Recognition of DszE by a helical minibinder

DszE is a bacterial protein, and the chain used here may represent a single domain of it. The site under study comprised helical, strand and loop segments bearing a mixture of nonpolar and charged side chains.

Target sequence: MAKLVLINGSPSAQSRTGRLLDHFATELERDGWTVDHLALRTLPAVALLGADFAAPDLIAARERVEAAAAIIVATPVYKGAYTGLLKAFIDVLPQRALVDKSVLPIASGGTLAHYGVIDHALKPVLAALGATFTLPGLFVLDTDLKSAEAGGGFSAEILLRLESARLALGRLHGLTIRPATEADLPLRQYGS

Starting binder, a design of 64 residues: MSEKELKEAFERAVRAVNKVVDDMYKELDGLDEKVKEILISIGLDAIEKLYVLYKMLERKIEER

Backbone model:
């Protein structure tokens, strides 16, 4: 059974990107992953900012990351980079925390001007944790999330790109992935 | 070209990339894990670049 940890670096509990990540986790579970959604905003803030390596909640979170075969690292773009919350957690991980793991970065923002954030900000930090192979990642635009509020879900484009990421992760870890059909896609692809 | 036509072209391109990767991946069965990682990474990178191109073209249509 393959374990995947989704490290969610968003400080917001109720976000359109969070709903996309929940949907992605559901699809990954159908692929045969045991998905562990690690929402960093739920960790003790004083322990994180103080780098309290001995805090029980931080020890437990590090153990969850250690047990995973694959890691998704998701962050909104804050100030041209990742969130301070994400970095605070990265700072309490072991130096080689991402060795021998597949890593998929996901960044979200309102403009393609920040598309390069995955390569220029996030991947260097992941490499410092020993991630010698990181997938190209996905940049999620607000327009990919627009239809979710109308009850129609997500753009056909982001769903197709998530399918491609699922195929990539599944192949790397020996899971058989069923490609999406029109019957499996949300209705919003027809009303986009 | 309409936004609908552009969107459909993007979707066809993504499916074509995934098909090429899938076909090649099957031919690589039994090969080094690093080779498989490179192939998979190439495919996903191409899809993300196609997405960027698609969004740039979509914006130009909207600016008319």
């Amino acid at each position: 059974m393959a374990k995947l940890v989704l490290i969610n670096g968003s400080p917001s509990a109720q976000s359109r990107t969070g709903r996309l990540l929940d949907h992605f986790a559901t699809e990954l579970e159908r692929d045969g992953w045991t998905v562990d959604h690690l929402a960093l905003r739920t960790l003790p803030a004083v322990a994180l900012l103080g780098a309290d390596f001995a805090a029980p909640d931080l020890i437990a979170a590090r153990e969850r990351v250690e047990a995973a075969a694959a890691i998704i690292v998701a962050t909104p773009v804050y100030k041209g980079a990742y969130t301070g919350l994400l970095k605070a957690f990265i700072d309490v991980l072991p130096q080689r925390a991402l060795v021998d793991k597949s890593v998929l970065p996901i960044a979200s923002g309102g403009t393609l001007a920040h598309y390069g954030v995955i390569d220029h900000a996030l991947k260097p930090v992941l490499a410092a944790l020993g991630a010698t192979f990181t997938l190209p990642g996905l940049f999620v635009l607000d327009t990919d999330l627009k239809s979710a509020e109308a009850g129609g879900g997500f753009s056909a484009e982001i769903l197709l790109r998530l399918e491609s990421a699922r195929l990539a992760l599944g192949r790397l870890h020996g899971l058989t992935i069923r490609p999406a059909t029109e019957a499996d896609l949300p209705l919003r692809q027809y009303g986009s | 070209m309409s936004e609908k036509e552009l969107k459909e072209a993007f979707e066809r391109a993504v499916r074509a990339v995934n098909k090429v990767v899938d076909d090649m991946y099957k031919e690589l069965d039994g090969l080094d894990e690093k080779v498989k990682e490179i192939l998979i990474s190439i495919g996903l990178d191409a899809i993300e670049k196609l997405y960027v191109l698609y969004k740039m073209l979509e914006r130009k249509i909207e600016e008319r």

All structures and binding effects described here were computed, not measured. Each mutant was made by changing the current lead, initially the starting binder, and was compared with it.

Glu11Lys with Asp22Phe, both in the binder's first helix, left computed binding about level. Lys11 removed a like-charge pairing with target Glu157 and still touched target Leu160. Phe22 rested against target Arg171 but lost the aspartate's salt bridge to it. A gain and a loss may have cancelled, and the lead stayed unchanged.

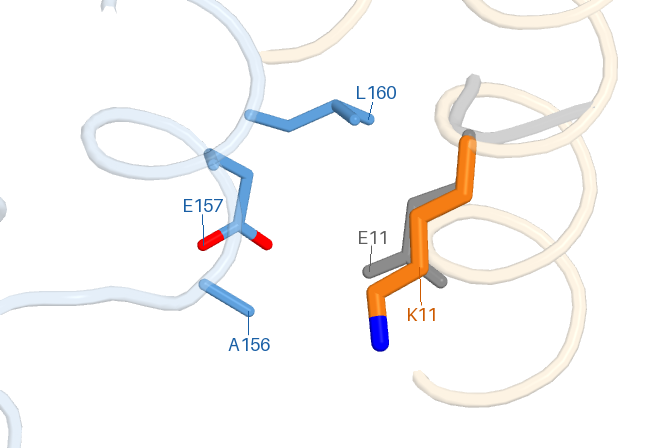
Glu11Lys near target Ala156, Glu157 and Leu160, with the old side chain gray, the new one orange and target residues blue. In every panel, a dashed line is a polar contact in that particular model; the discussion ignores those that don't recur across predictions.

Carrying Glu37Ala, Ser41Ala and Tyr51Val in its second helix, the binder was predicted to be much weaker. Both alanines touched target Phe133, but position 37 lost target Leu172. Tyr51 had lain against target Leu141, Asp144 and Arg161, hydrogen bonding to Asp144. The short valine reached only Arg161, plausibly a major loss.

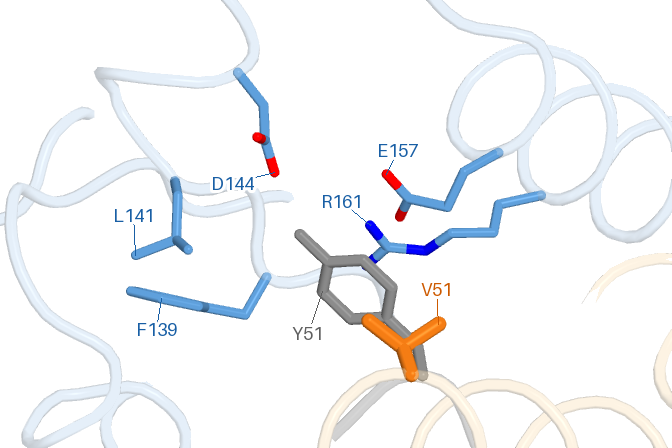
Tyr51Val with target Leu141, Asp144 and Arg161.

Computationally, the mutant bearing Arg15Trp, Ser41Glu and Glu48Arg bound less well than the current lead. Trp15 gained target Leu185 and Leu187, and Glu41 added target Pro136. Reversing the charge at position 48, however, broke a salt bridge to target Arg161. Arg48 paired with target Asp119 instead, close to the like charge of target Lys123, which may have been a poor exchange.

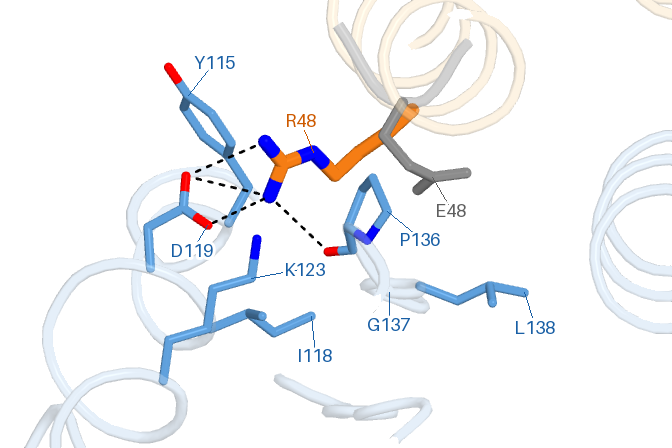
Glu48Arg with target Asp119, Lys123 and Pro136.

When Asn18Ile and Ile40Tyr were applied, predicted binding fell steeply. Ile18 still met target Ser164 but could not form the asparagine's hydrogen bond. Tyr40 had the same target neighbors as the isoleucine, Ala168, Arg171 and Leu172, and its ring may have crowded them, since binder Tyr25 lost its hydrogen bond to the backbone of Arg171.

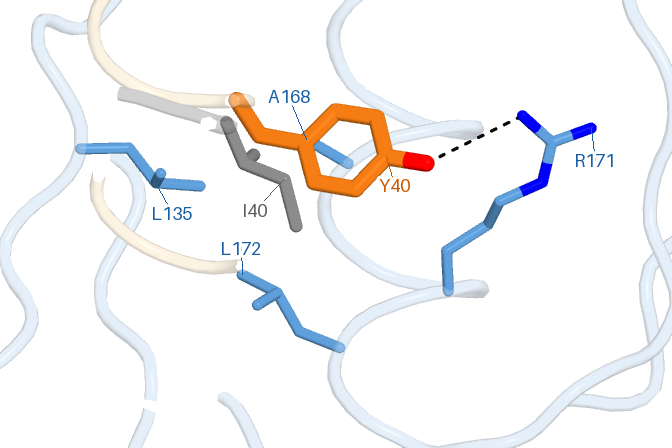
Ile40Tyr with target Ala168, Arg171 and Leu172.

The Tyr25Glu and Asp45Asn mutant had lower predicted affinity. Glu25 replaced the tyrosine's hydrogen bond to the target backbone with a salt bridge to target Arg171, while Asn45 stayed against target Pro136. The new ion pair perhaps failed to repay the loss of an aromatic ring beside the arginine, or of the charge at position 45.

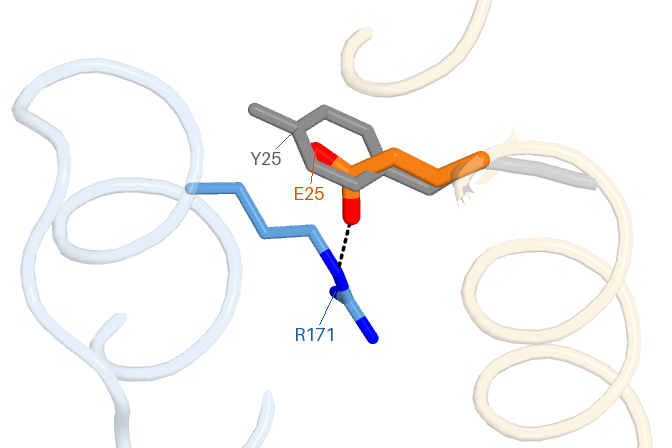
Tyr25Glu with target Arg171.

Ser41Asp, Glu48Ser and Tyr51His together were strongly negative for computed binding. Asp41 added target Pro136, but Ser48 was too short to retain the glutamate's contacts, including the salt bridge to target Arg161. His51 hydrogen bonded to target Glu157 and Arg161 while abandoning Leu141 and Asp144. Either of these losses could have been responsible.

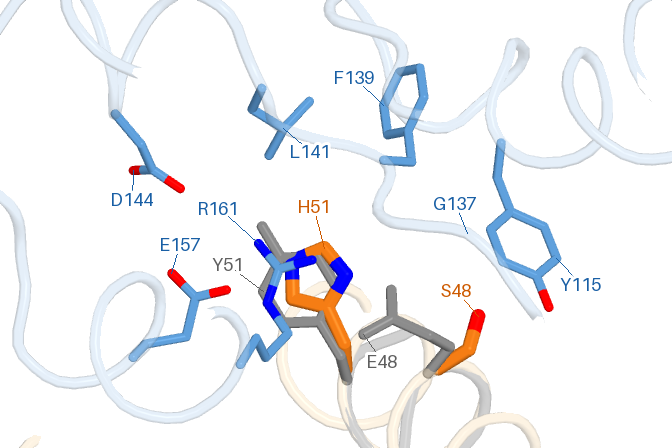
Tyr51His and Glu48Ser with target Gly137, Leu141, Asp144, Glu157 and Arg161.

With Glu11Leu and Glu37Gln, the binder was predicted to be stronger, and this mutant became the current lead. Leu11 removed the acid beside target Glu157 and brought a nonpolar side chain against target Ala156 and Leu160. Gln37 preserved the contacts with target Phe133 and Leu172 without a charge. Both changes seemed suited to their greasy surroundings, though their effects were not separated.

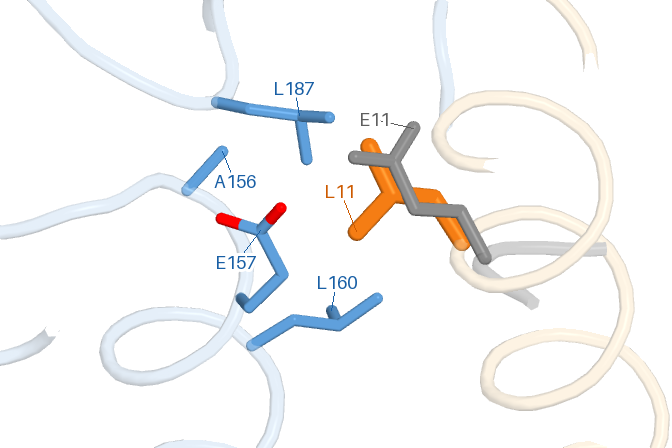
Glu11Leu with target Ala156, Glu157 and Leu160.

In the model, the Val14Gln and Arg15Phe mutant bound far less favorably than this lead. Gln14 put a polar amide where valine had met target Leu160, a likely mismatch. Arg15 had only grazed the target, whereas Phe15 reached target Ala180, Thr181, Glu182 and Leu185. The added contacts did not rescue the pair.

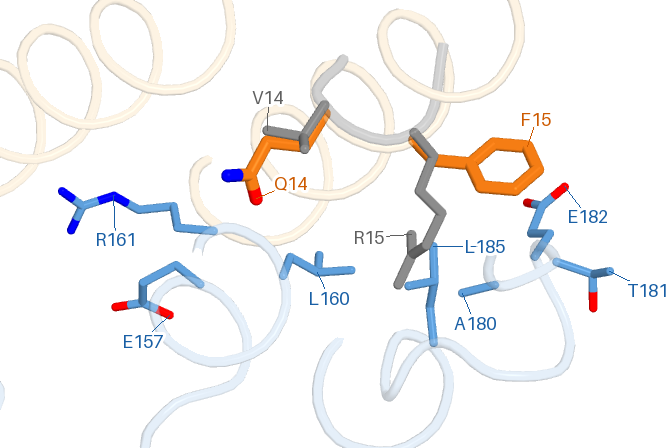
Arg15Phe and Val14Gln with target Leu160, Ala180, Thr181, Glu182 and Leu185.

Introducing Asp45Trp, Ile47Asn and Tyr51Asp sent predicted binding sharply down. No reliable bound arrangement emerged, so new contacts could not be assigned. The changes put a bulky ring where Asp45 had met target Pro136, made the marginally engaged position 47 polar, and replaced the tyrosine that bonded to target Asp144 with a potentially repulsive acid.

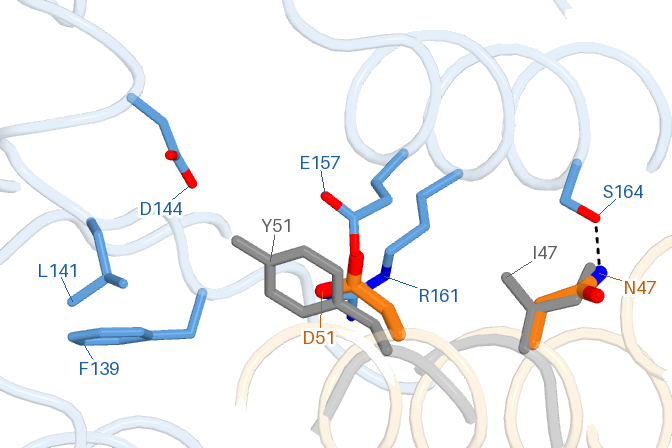
Tyr51Asp and Ile47Asn with target Leu141, Asp144, Arg161 and Ser164.

For the Phe10Tyr and Gln37Val mutant, modelled affinity was lower. Tyr10 kept target Glu157 but lost the phenylalanine's contact with target Arg161, perhaps because the hydroxyl shifted the ring. Val37 touched target Phe133 and Leu172 just as glutamine had, so the contacts revealed little about its part.

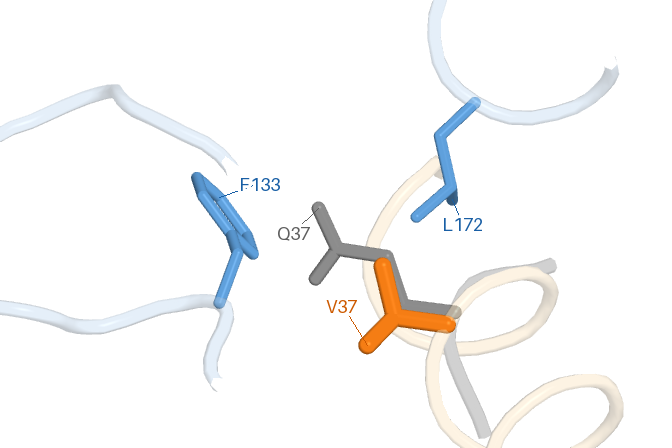
Gln37Val with target Phe133 and Leu172.

The computed effect of Val14Ile, Tyr25Gln and Ile47Tyr was a large loss of binding. The complex could not be modelled with confidence, leaving the cause uncertain. The mutant had given up the ring against target Arg171 and added bulk in two places, beside target Leu160 and near target Arg161 and Ser164.

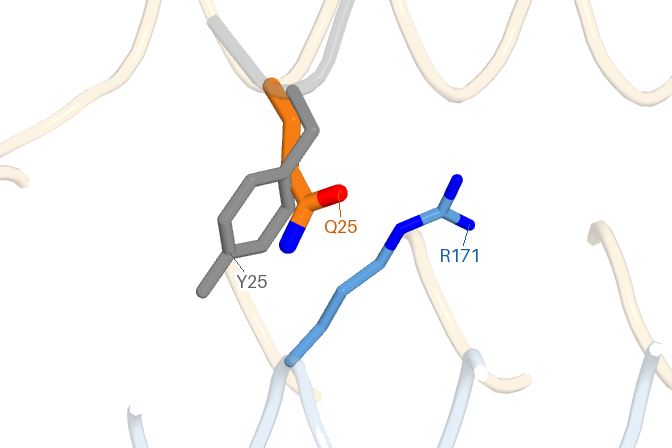
Tyr25Gln with target Arg171.

Carrying Asn18Asp, Tyr25Phe and Asp45Glu, the binder was expected to bind more strongly, and it became the current lead. Asp18 kept the hydrogen bond to target Ser164, and Glu45 remained against target Pro136. Phe25 still lay against target Arg171 without the backbone hydrogen bond, suggesting that the ring mattered more than the hydroxyl. Elsewhere, binder Lys7 gained a salt bridge to target Glu149, Ile40 traded target Arg171 for Phe133, and Glu48 bonded to the backbone of target Phe139. No single change could be credited.

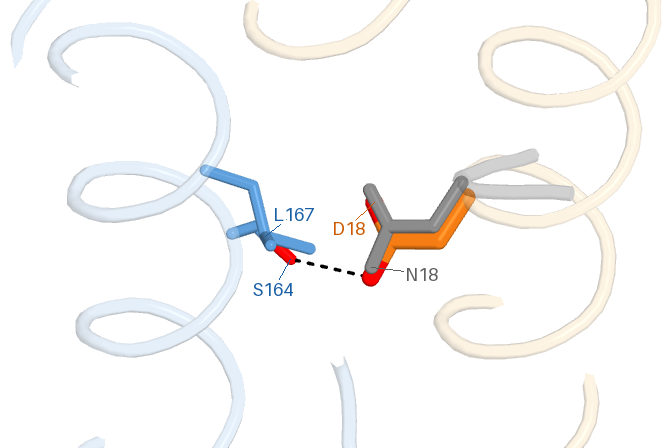
Asn18Asp with target Ser164 and Leu167.

Computationally, Lys7Arg, Val21Thr and Met56Ile compared unfavorably with the new lead. Arg7 formed its salt bridge with target Glu157 in place of Glu149. Thr21 lost a faint contact with target Arg171, and Ile56 merely brushed target Leu112. Binder Ile40 also left target Phe133, but these small shifts offered no clear explanation.

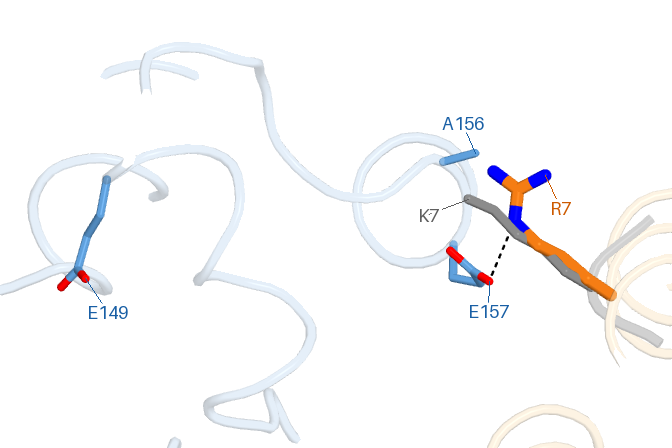
Lys7Arg with target Glu149 and Glu157.

When Arg15His, Phe25Leu and Val52Phe were made, predicted binding went down. His15 added target Leu187 and Tyr190 to the arginine's contacts, and Phe52 reached target Leu112 as well as Tyr115. Leu25 still touched target Arg171, but lacked the flat aromatic face that can stack with an arginine, a possible cost.

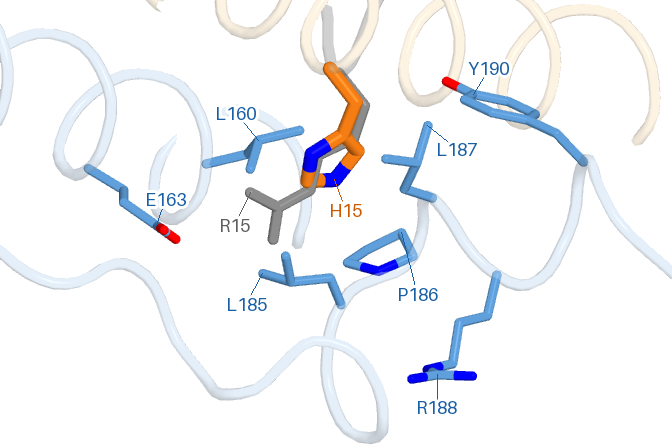
Arg15His with target Leu160, Leu185, Leu187 and Tyr190.

The mutant combining Glu8Asn, Leu11Trp and Tyr51Val showed much lower computed affinity. Asn8 scarcely met the target, and Trp11 extended the leucine's contacts to target Leu187, while binder Lys7 lost its bridge to target Glu149. Val51 again forfeited target Leu141 and the hydrogen bond to Asp144. New salt bridges from binder Lys55 to target Asp144 and Glu157 apparently could not compensate.

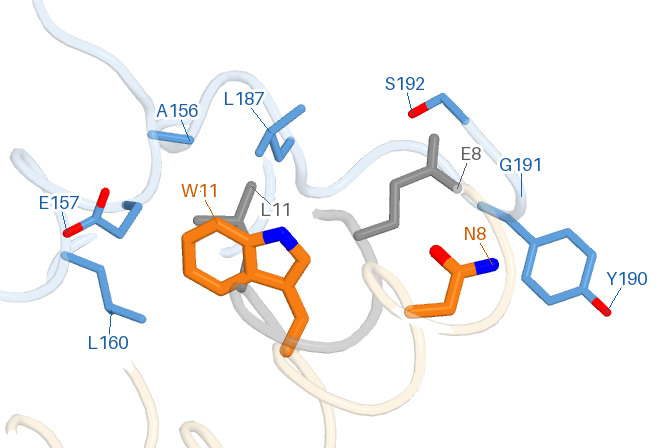
Leu11Trp and Glu8Asn with target Ala156, Leu160, Leu187 and Gly191.

Glu45Arg with Lys55Ala was negative for computed binding. Arg45 kept target Pro136 and paired with target Asp119, but, like Arg48 earlier, approached the positive charge of target Lys123. Ala55 retained target Leu112 and lost Leu141, which also parted from binder Tyr51. Both repulsion and thinner packing may have contributed.

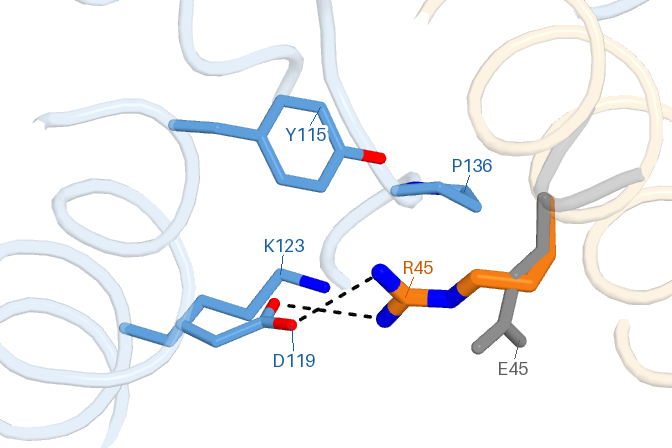
Glu45Arg with target Asp119, Lys123 and Pro136.

Bearing Glu8Leu, Leu44Phe and Glu48Leu, the binder was predicted to be far weaker. Leu8 found target Tyr190. Phe44 spread to target Leu104, Gly137, Leu138 and Ala165 while losing Ala168, and may have been too large. Leu48 surrendered the salt bridge to target Arg161 and the hydrogen bond to the backbone of target Phe139, neither of which a hydrocarbon side chain can form.

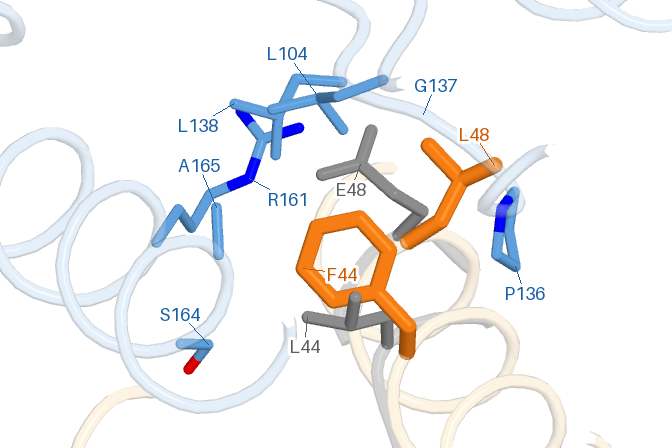
Leu44Phe and Glu48Leu with target Leu104, Pro136, Leu138 and Arg161.

The best design overall carried Glu11Leu, Asn18Asp, Tyr25Phe, Glu37Gln and Asp45Glu. It was predicted to bind better than the starting binder, with a confidently modelled interface.

Final binder: MSEKELKEAFLRAVRAVDKVVDDMFKELDGLDEKVKQILISIGLEAIEKLYVLYKMLERKIEER

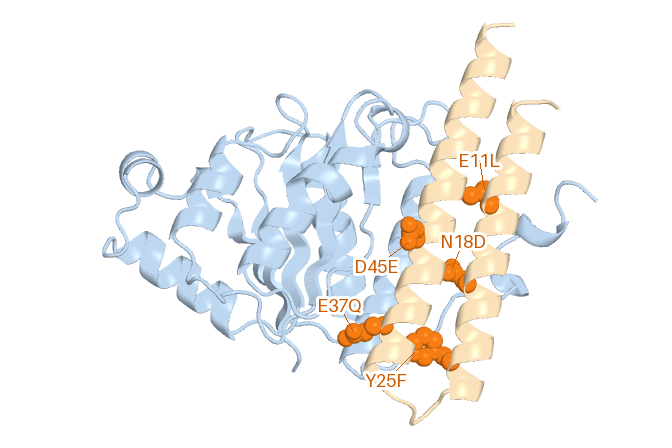
The whole final complex, with the target pale blue, the binder pale orange and side chains that differ from the start as orange spheres.

Because changes always came in groups, the preferences of individual positions remained inferences. The predictions most consistently favored three features of the binder: tyrosine at 51, spanning target Leu141 and Arg161 and bonding to Asp144; glutamate at 48, paired with target Arg161; and an aromatic ring at 25, against target Arg171. Every mutant that removed one of them fared worse.

Around these, the predictions favored binder Phe10 against target Arg161, Leu11 and Val14 against target Leu160, and Ile40 and Leu44 on the nonpolar patch that included target Phe133, Pro136 and Ala168. They also favored a hydrogen-bonding side chain at 18 for target Ser164, glutamine at 37, an acid at 45, and lysines at 7 and 55. They disfavored mutants with arginine near target Lys123, larger rings in place of binder Leu11, Ile40 or Leu44, or rings at position 15 that reached toward the end of the target chain. Added contacts alone were a poor guide to predicted affinity.